Biochemist: What is the starting design, and how does it sit?

Structural biologist: It is an antibody Fv against the toxin MazF from Yersiniaceae, numbered sequentially along each chain. Structures and outcomes alike come from computer prediction, with no assay behind them.

Biochemist: The target sequence is MIEYVPDAGDVVWLRTANGHQVVLVISAQAYNRRVGRMLCCPVTVDLKGYPFEVPLGGDPASAALADQLTSLDWRPRDAQLRGRAEPPALNAVRKLAHVLIG

The starting Fv is VH: EVQLVESGGGLVQPGGSLRLSCAASGFSIRDRYVHWVRQAPGKGLEWVGAIFPYRGVKNYADSVKGRFTISADTSKNTAYLQMNSLRAEDTAVYYCARALLSFIYPILDYWGQGTLVTVSS VL: DIQMTQSPSSLSASVGDRVTITCRASQVPSRFIAWYQQKPGKAPKLLIYAASNLESGVPSRFSGSGSGTDFTLTISSLQPEDFATYYCQQDLLIPLTFGQGTKVEIK

Predicted starting complex, target first:
């Protein structure tokens, strides 16, 4: 049985101290496997029309928060695959992140 | 129209093997969890396992780990449940179900009609 | 694992009655609760997801509520087609788990 390793485009559930968090994985699987961390953006259904909300679709409708890029340890958080973002949505998140980082 | 059709059920002796199929239409199984849920005669629902085909992610209930294997062939849009070392308590109607595309709330929105597996000695 | 304890196991009711079915989770499921209806010989049908959201095409007489570990399915005015078995399910953690079911029978 091979261990689940998050890959770019995966939408992943993570255990937290007070419940859970859902994130869109941005960094490549090879990095995530080797380092045990991943770059990711939060996913929310609390949509406010914020410019950095990138629609992912789904029911209820969800979005990734492209400006809230972070690095997380995914193994101790019991990462579980929930789904995958469509390529245009992942690309939009990457583009917005690039704009912010320069 | 979304549809799931199970097949391959039948009568089998304890210790035997059986392979179930779940043929999907109206959507691609590639980027969706497909779940197996069973129901023993007169009893409640029991989750058996699931697969996310594109990523090859599989999960199993403890009661079937090591005996059952879930697989998928995306070119045929079909998921499979290989059942080995069958026991009397595996007797049930086996359903396959699709997970709704909901990144927050994974739910089973479409179910097949079920296929009966009877394990008797 | 999260265990789901459903009550009652069965109930008898008349058309027009208000019916309440409860489900208790062994751990807080963070509102990852679904409710299903199953008629004899048929597959389960999704009624409620995320504790309180009505699935498309489900009559408005069905509602879900609850928080913490305690969740409720309510049928405000029972109809003849509502005589069935109802299951709650948590979908926060693998393995997914169901309550043992509540059979709603005609009085």
């Amino acid at each position: 049985m091979i261990e689940y390793v998050p890959d770019a485009g995966d939408v992943v559930w993570l255990r937290t101290a007070n419940g859970h968090q859902v994130v869109l994985v941005i960094s490549a699987q090879a990095y995530n496997r080797r380092v045990g961390r991943m770059l990711c953006c939060p996913v929310t259904v609390d949509l406010k029309g914020y410019p950095f909300e990138v629609p992912l679709g789904g029911d209820p409708a969800s979005a990734a928060l492209a400006d809230q890029l972070t690095s997380l340890d995914w193994r101790p958080r019991d990462a579980q695959l929930r789904g995958r973002a469509e390529p245009p949505a992942l690309n939009a998140v990457r583009k917005l992140a690039h704009v912010l980082i320069g | 129209e979304v549809q799931l059709v199970e097949s391959g059920g039948g009568l089998v002796q304890p210790g035997g093997s059986l392979r179930l199929s779940c043929a999907a239409s109206g959507f691609s199984i590639r980027d969706r969890y497909v779940h197996w849920v069973r129901q023993a005669p007169g009893k409640g629902l029991e989750w058996v396992g699931a697969i996310f085909p594109y990523r090859g992610v599989k999960n199993y209930a403890d009661s079937v780990k090591g005996r059952f294997t879930i697989s998928a062939d995306t070119s045929k849009n079909t998921a499979y449940l290989q059942m080995n070392s069958l026991r009397a308590e595996d007797t049930a109607v086996y359903y396959c179900a699709r997970a709704l595309l909901s990144f927050i709330y994974p739910i089973l929105d479409y179910w097949g009609q079920g296929t009966l597996v009877t394990v008797s000695s | 694992d999260i265990q789901m304890t459903q009550s009652p196991s069965s109930l008898s009711a008349s058309v027009g009655d208000r019916v309440t079915i409860t489900c208790r989770a062994s751990q807080v499921p963070s509102r990852f609760i679904a409710w299903y209806q199953q008629k004899p010989g048929k597959a389960p049908k999704l009624l409620i997801y995320a504790a309180s959201n009505l699935e498309s095409g489900v009559p408005s007489r069905f509602s879900g509520s609850g928080s913490g570990t305690d969740f409720t399915l309510t049928i405000s005015s029972l109809q003849p087609e509502d005589f069935a078995t109802y299951y709650c399910q948590q979908d926060l953690l693998i393995p997914l788990t169901f309550g043992q079911g509540t059979k709603v029978e005609i009085k």

Structural biologist: Heavy-chain CDR-H1 and CDR-H2 cover the target's strand from Leu81 to Arg84, while CDR-H3 reaches its loop at Asp59 and Pro60. The light chain meets target Trp13 and His20.

Biochemist: What happens with heavy-chain Ser102Lys and Phe103Gln, in CDR-H3?

Structural biologist: The pair ranks far worse than the baseline, with no reliable pose. Ser102 hydrogen-bonds to target Asp59's backbone, and Phe103 lies against target Val11, Leu56, Gly83 and Arg84. Long polar side chains may suit neither site, but their effects are inseparable.

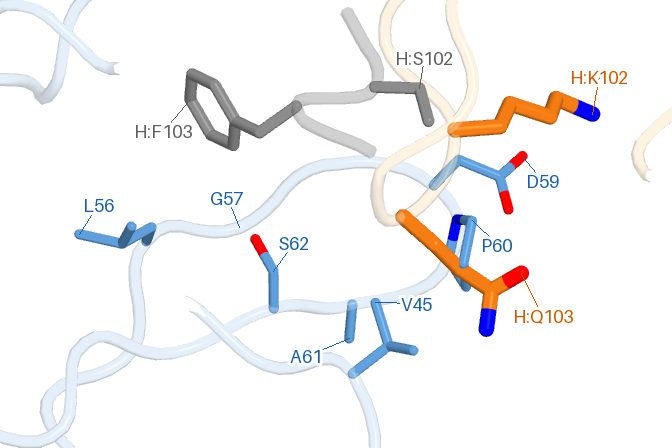
Heavy-chain Ser102Lys and Phe103Gln overlaid on the earlier pose near target Leu56 and Asp59, with old side chains gray, new ones orange and target residues blue. Only one of the repeated predictions is pictured each time, with dashes for its possible hydrogen bonds; the text goes by what most predictions agree on, which may be fewer bonds.

Biochemist: And heavy-chain Tyr105Asn, in the same loop?

Structural biologist: It is predicted to weaken binding greatly, leaving the pose uncertain. Tyr105 rests on target Pro60. Aromatic rings stack well against proline, and a small amide probably cannot replace that surface.

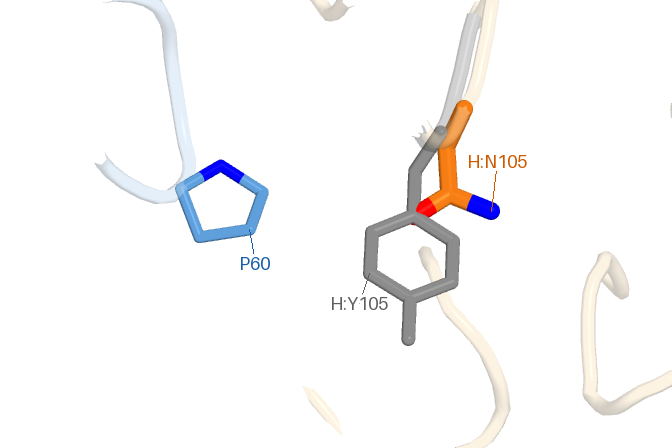
Heavy-chain Tyr105Asn beside target Pro60.

Biochemist: What about heavy-chain Phe52Leu, in CDR-H2?

Structural biologist: It scores far below the baseline and has no dependable pose. Phe52 covers target Leu81, Gly83 and Arg84. Leucine is also hydrophobic, so the ring's flat shape probably matters over the glycine.

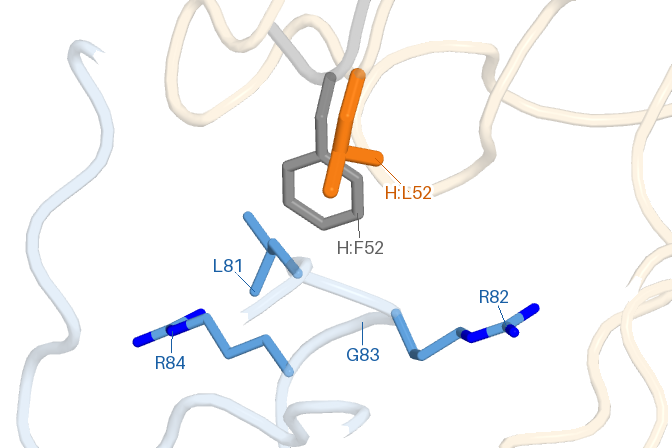
Heavy-chain Phe52Leu by target Leu81, Gly83 and Arg84.

Biochemist: Suppose heavy-chain Phe52Tyr comes with Tyr33Phe, in CDR-H1?

Structural biologist: That ranks worse, and the pose is unresolved. Both rings remain, but position 52 gains a hydroxyl while position 33 loses the one that bonds to target Leu81's backbone. Neither substitution can be blamed individually.

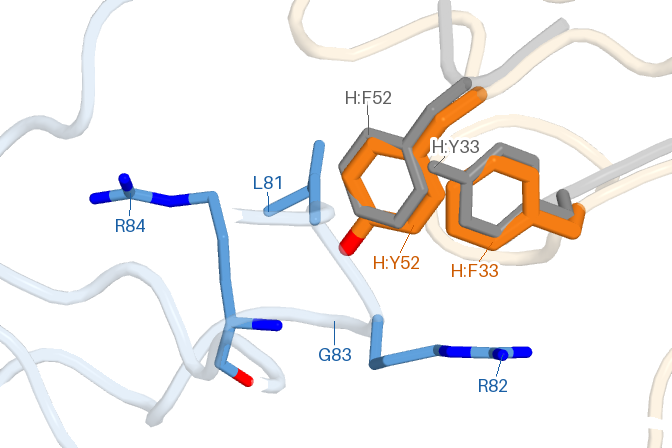
Heavy-chain Phe52Tyr and Tyr33Phe along target Leu81 to Arg84.

Biochemist: How do heavy-chain Phe52Ala and Leu101Ile fare?

Structural biologist: This variant is expected to be a much weaker binder, and lacks a credible pose. Alanine removes the ring, as leucine did. However, branching near the CDR-H3 backbone could also disturb the main-chain hydrogen bond between Leu101 and target Asp59.

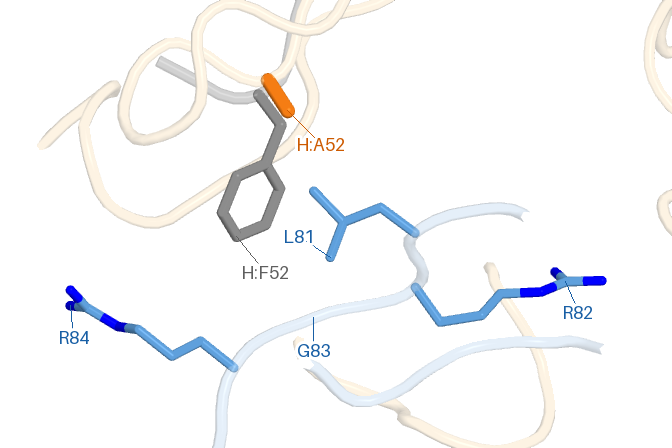
Heavy-chain Phe52Ala near target Leu81 to Arg84.

Biochemist: What of heavy-chain Tyr33Phe with light-chain Tyr49Trp, in the framework?

Structural biologist: The ranking is about unchanged, so the baseline stays. Phe33 loses the hydrogen bond but still lies against target Leu81 and Arg82. Trp49 rests on target Pro60, whereas Tyr49 only grazed target Asp59. The hydroxyl at 33 may be dispensable, or the new packing may offset its loss.

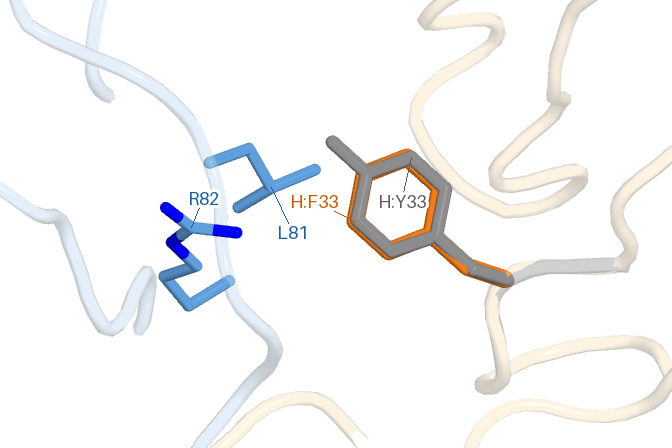
Heavy-chain Tyr33Phe beside target Leu81 and Arg82.

Biochemist: And light-chain Leu93Arg, in CDR-L3?

Structural biologist: It is predicted to strengthen binding and becomes the baseline. Like leucine, arginine lies against target Trp13, and its positive charge might interact favorably with that ring. It also approaches the like-charged target Arg15, so the contacts do not fully explain the gain.

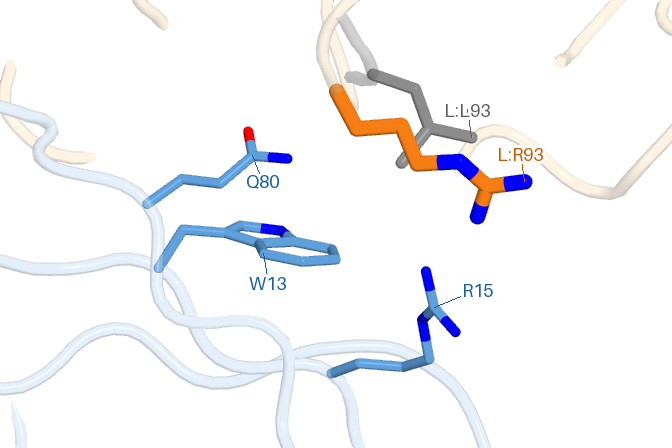
Light-chain Leu93Arg near target Trp13 and Arg15.

Biochemist: What does the trial of heavy-chain Arg55Trp and Phe103Trp show?

Structural biologist: It scores far below the baseline, without a trustworthy pose. Arg55, in CDR-H2, forms a salt bridge with target Asp10 and hydrogen-bonds to target Val5's backbone. Tryptophan cannot supply that charge, and at 103 it may be too bulky. Either could account for the drop.

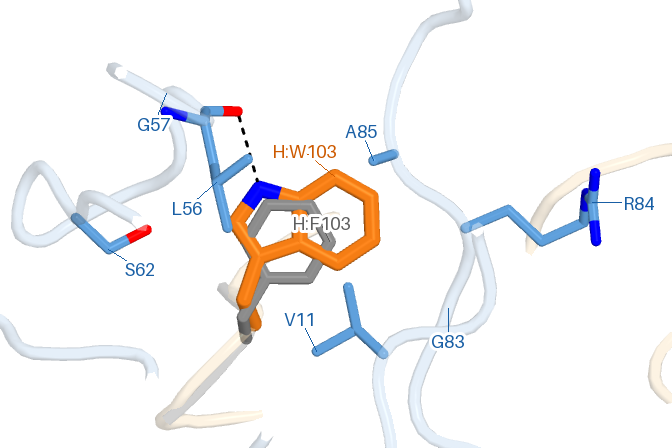
Heavy-chain Phe103Trp among target Val11, Leu56, Gly83 and Arg84.

Biochemist: How about light-chain Phe32Tyr, in CDR-L1, with Ile94Phe, in CDR-L3?

Structural biologist: Together they are expected to enhance affinity, and both join the baseline. Tyr32 keeps the packing against target His20 and adds a hydrogen bond to it. Ile94 only brushed target Gln80, while Phe94 makes a backbone hydrogen bond with it, perhaps by settling the loop differently. Either or both may contribute.

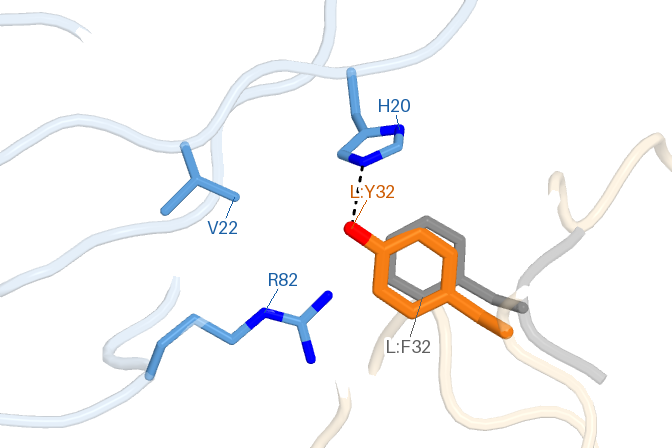
Light-chain Phe32Tyr near target His20.

Biochemist: And heavy-chain Arg55Val with Ser102Gln?

Structural biologist: These are predicted to weaken binding sharply, and no convincing pose emerges. Valine cannot pair with target Asp10, and glutamine may be too long to copy serine's bond to target Asp59. Both positions have featured in earlier losses, though never alone.

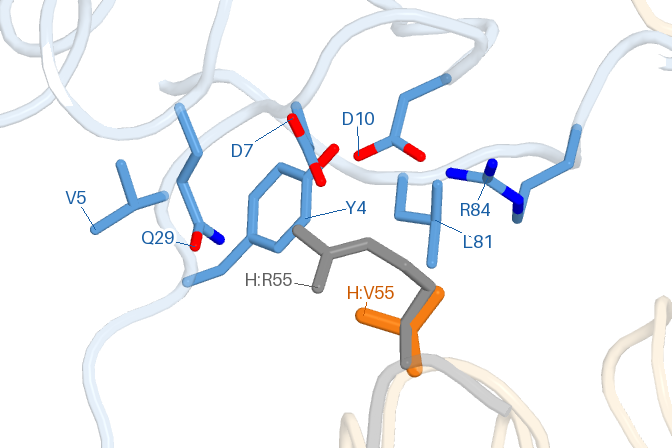
Heavy-chain Arg55Val near target Val5, Asp10 and Arg84.

Biochemist: What does heavy-chain Val57Tyr do in CDR-H2?

Structural biologist: It ranks worse. Tyrosine touches target Tyr4 and Leu81, just as valine does. Crowding is possible, but the contacts leave the loss unexplained.

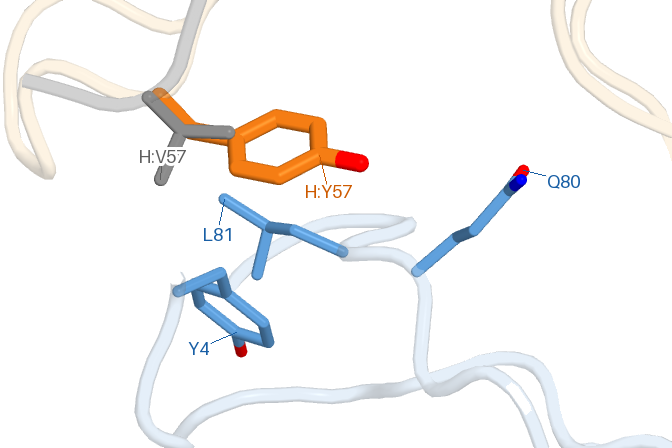
Heavy-chain Val57Tyr beside target Tyr4 and Leu81.

Biochemist: What about heavy-chain Phe52Tyr with Pro106Leu, in CDR-H3?

Structural biologist: The pair scores far above the baseline and is carried forward. Tyr52 keeps the ring's packing and adds a hydrogen bond to target Arg84's backbone. Leu106 lies against target Arg82, as proline did. Meanwhile, heavy-chain Ile104 trades target Val22 for Pro60 and gains a backbone hydrogen bond with target Arg82, so removing proline may let the loop resettle. Since Phe52Tyr ranked worse alongside Tyr33Phe, context seems to matter, and neither substitution earns sole credit.

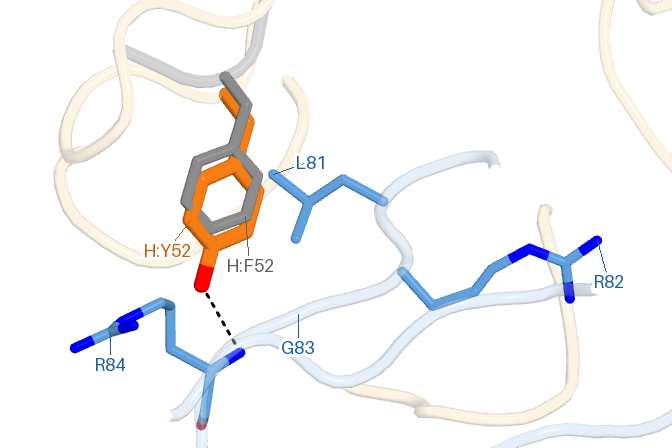
Heavy-chain Phe52Tyr along target Leu81 to Arg84.

Biochemist: How does heavy-chain Phe103Tyr fare with light-chain Asn53Arg, in CDR-L2?

Structural biologist: It ranks about level, and neither is kept. Tyr103 retains most of the ring's packing, loses touch with target Gly58 and hydrogen-bonds to the backbone of target Leu56 and Arg84. Arg53 forms a salt bridge with target Asp59, where asparagine had no lasting contact. The cost of shedding water may cancel these polar gains.

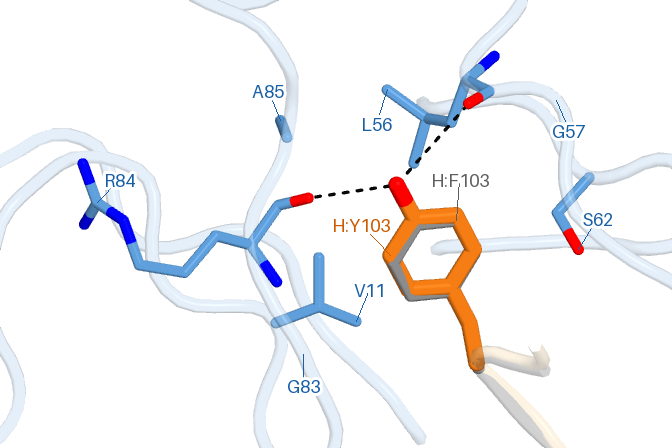
Heavy-chain Phe103Tyr among target Val11, Leu56 and Arg84.

Biochemist: And light-chain Asn53Arg alone?

Structural biologist: Predicted binding is essentially unchanged, so the baseline stands. Arginine now only skims target Pro60, without the salt bridge. That suggests a peripheral position, and little net effect from heavy-chain Phe103Tyr either.

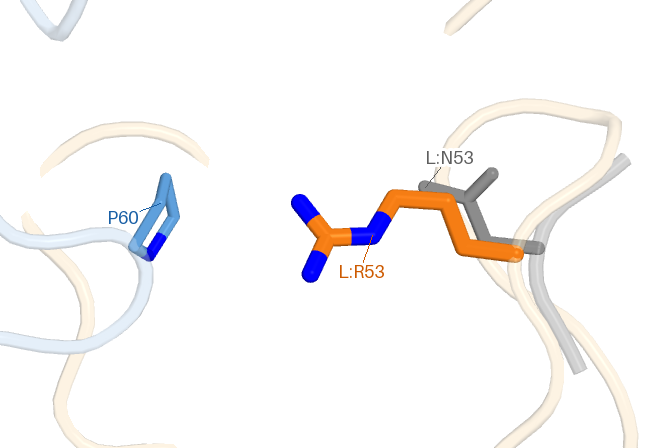
Light-chain Asn53Arg near target Pro60.

Biochemist: What about heavy-chain Tyr54Leu, in CDR-H2?

Structural biologist: It scores about the same and is not adopted. Both side chains lean on target Arg84, so a nonpolar surface seems sufficient here, with or without a ring.

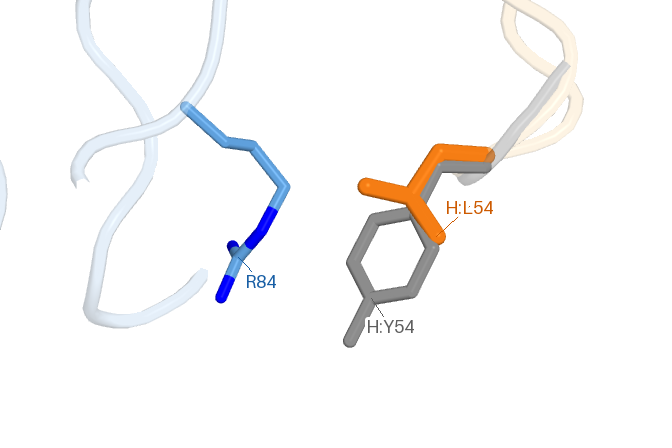
Heavy-chain Tyr54Leu beside target Arg84.

Biochemist: Which design comes out best overall?

Structural biologist: The one carrying heavy-chain Phe52Tyr and Pro106Leu with light-chain Phe32Tyr, Leu93Arg and Ile94Phe. It ranks far better than the start, with a confidently predicted interface.

Its sequence is VH: EVQLVESGGGLVQPGGSLRLSCAASGFSIRDRYVHWVRQAPGKGLEWVGAIYPYRGVKNYADSVKGRFTISADTSKNTAYLQMNSLRAEDTAVYYCARALLSFIYLILDYWGQGTLVTVSS VL: DIQMTQSPSSLSASVGDRVTITCRASQVPSRYIAWYQQKPGKAPKLLIYAASNLESGVPSRFSGSGSGTDFTLTISSLQPEDFATYYCQQDLRFPLTFGQGTKVEIK

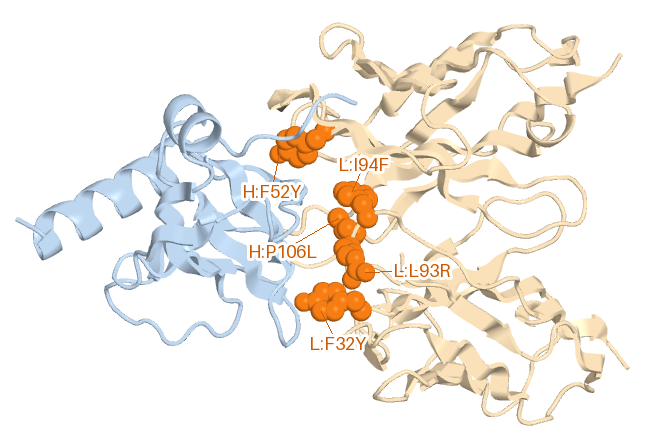
The whole final complex, with the target pale blue, the binder pale orange and side chains that differ from the start as orange spheres.

Biochemist: So what does this target want from a binder?

Structural biologist: The predictions favor aromatic rings at heavy-chain 52 and 103, over the target's Gly83 and Arg84, and at heavy-chain 105, against target Pro60. Heavy-chain Tyr52 with Leu106 is the preferred pairing, and compact Val57 beats tyrosine. Heavy-chain Arg55, facing target Asp10, and Ser102, at target Asp59, look worth keeping, though that evidence comes from paired substitutions. In the light chain, the predictions favor Arg93 on target Trp13, and Tyr32 together with Phe94 at target His20 and Gln80.

Heavy-chain 54 and light-chain 53 appear tolerant. Avoid stripping the central rings, be wary of long side chains at heavy-chain 102 or tryptophan at 103, and do not assume that an extra hydrogen bond or salt bridge will improve predicted affinity.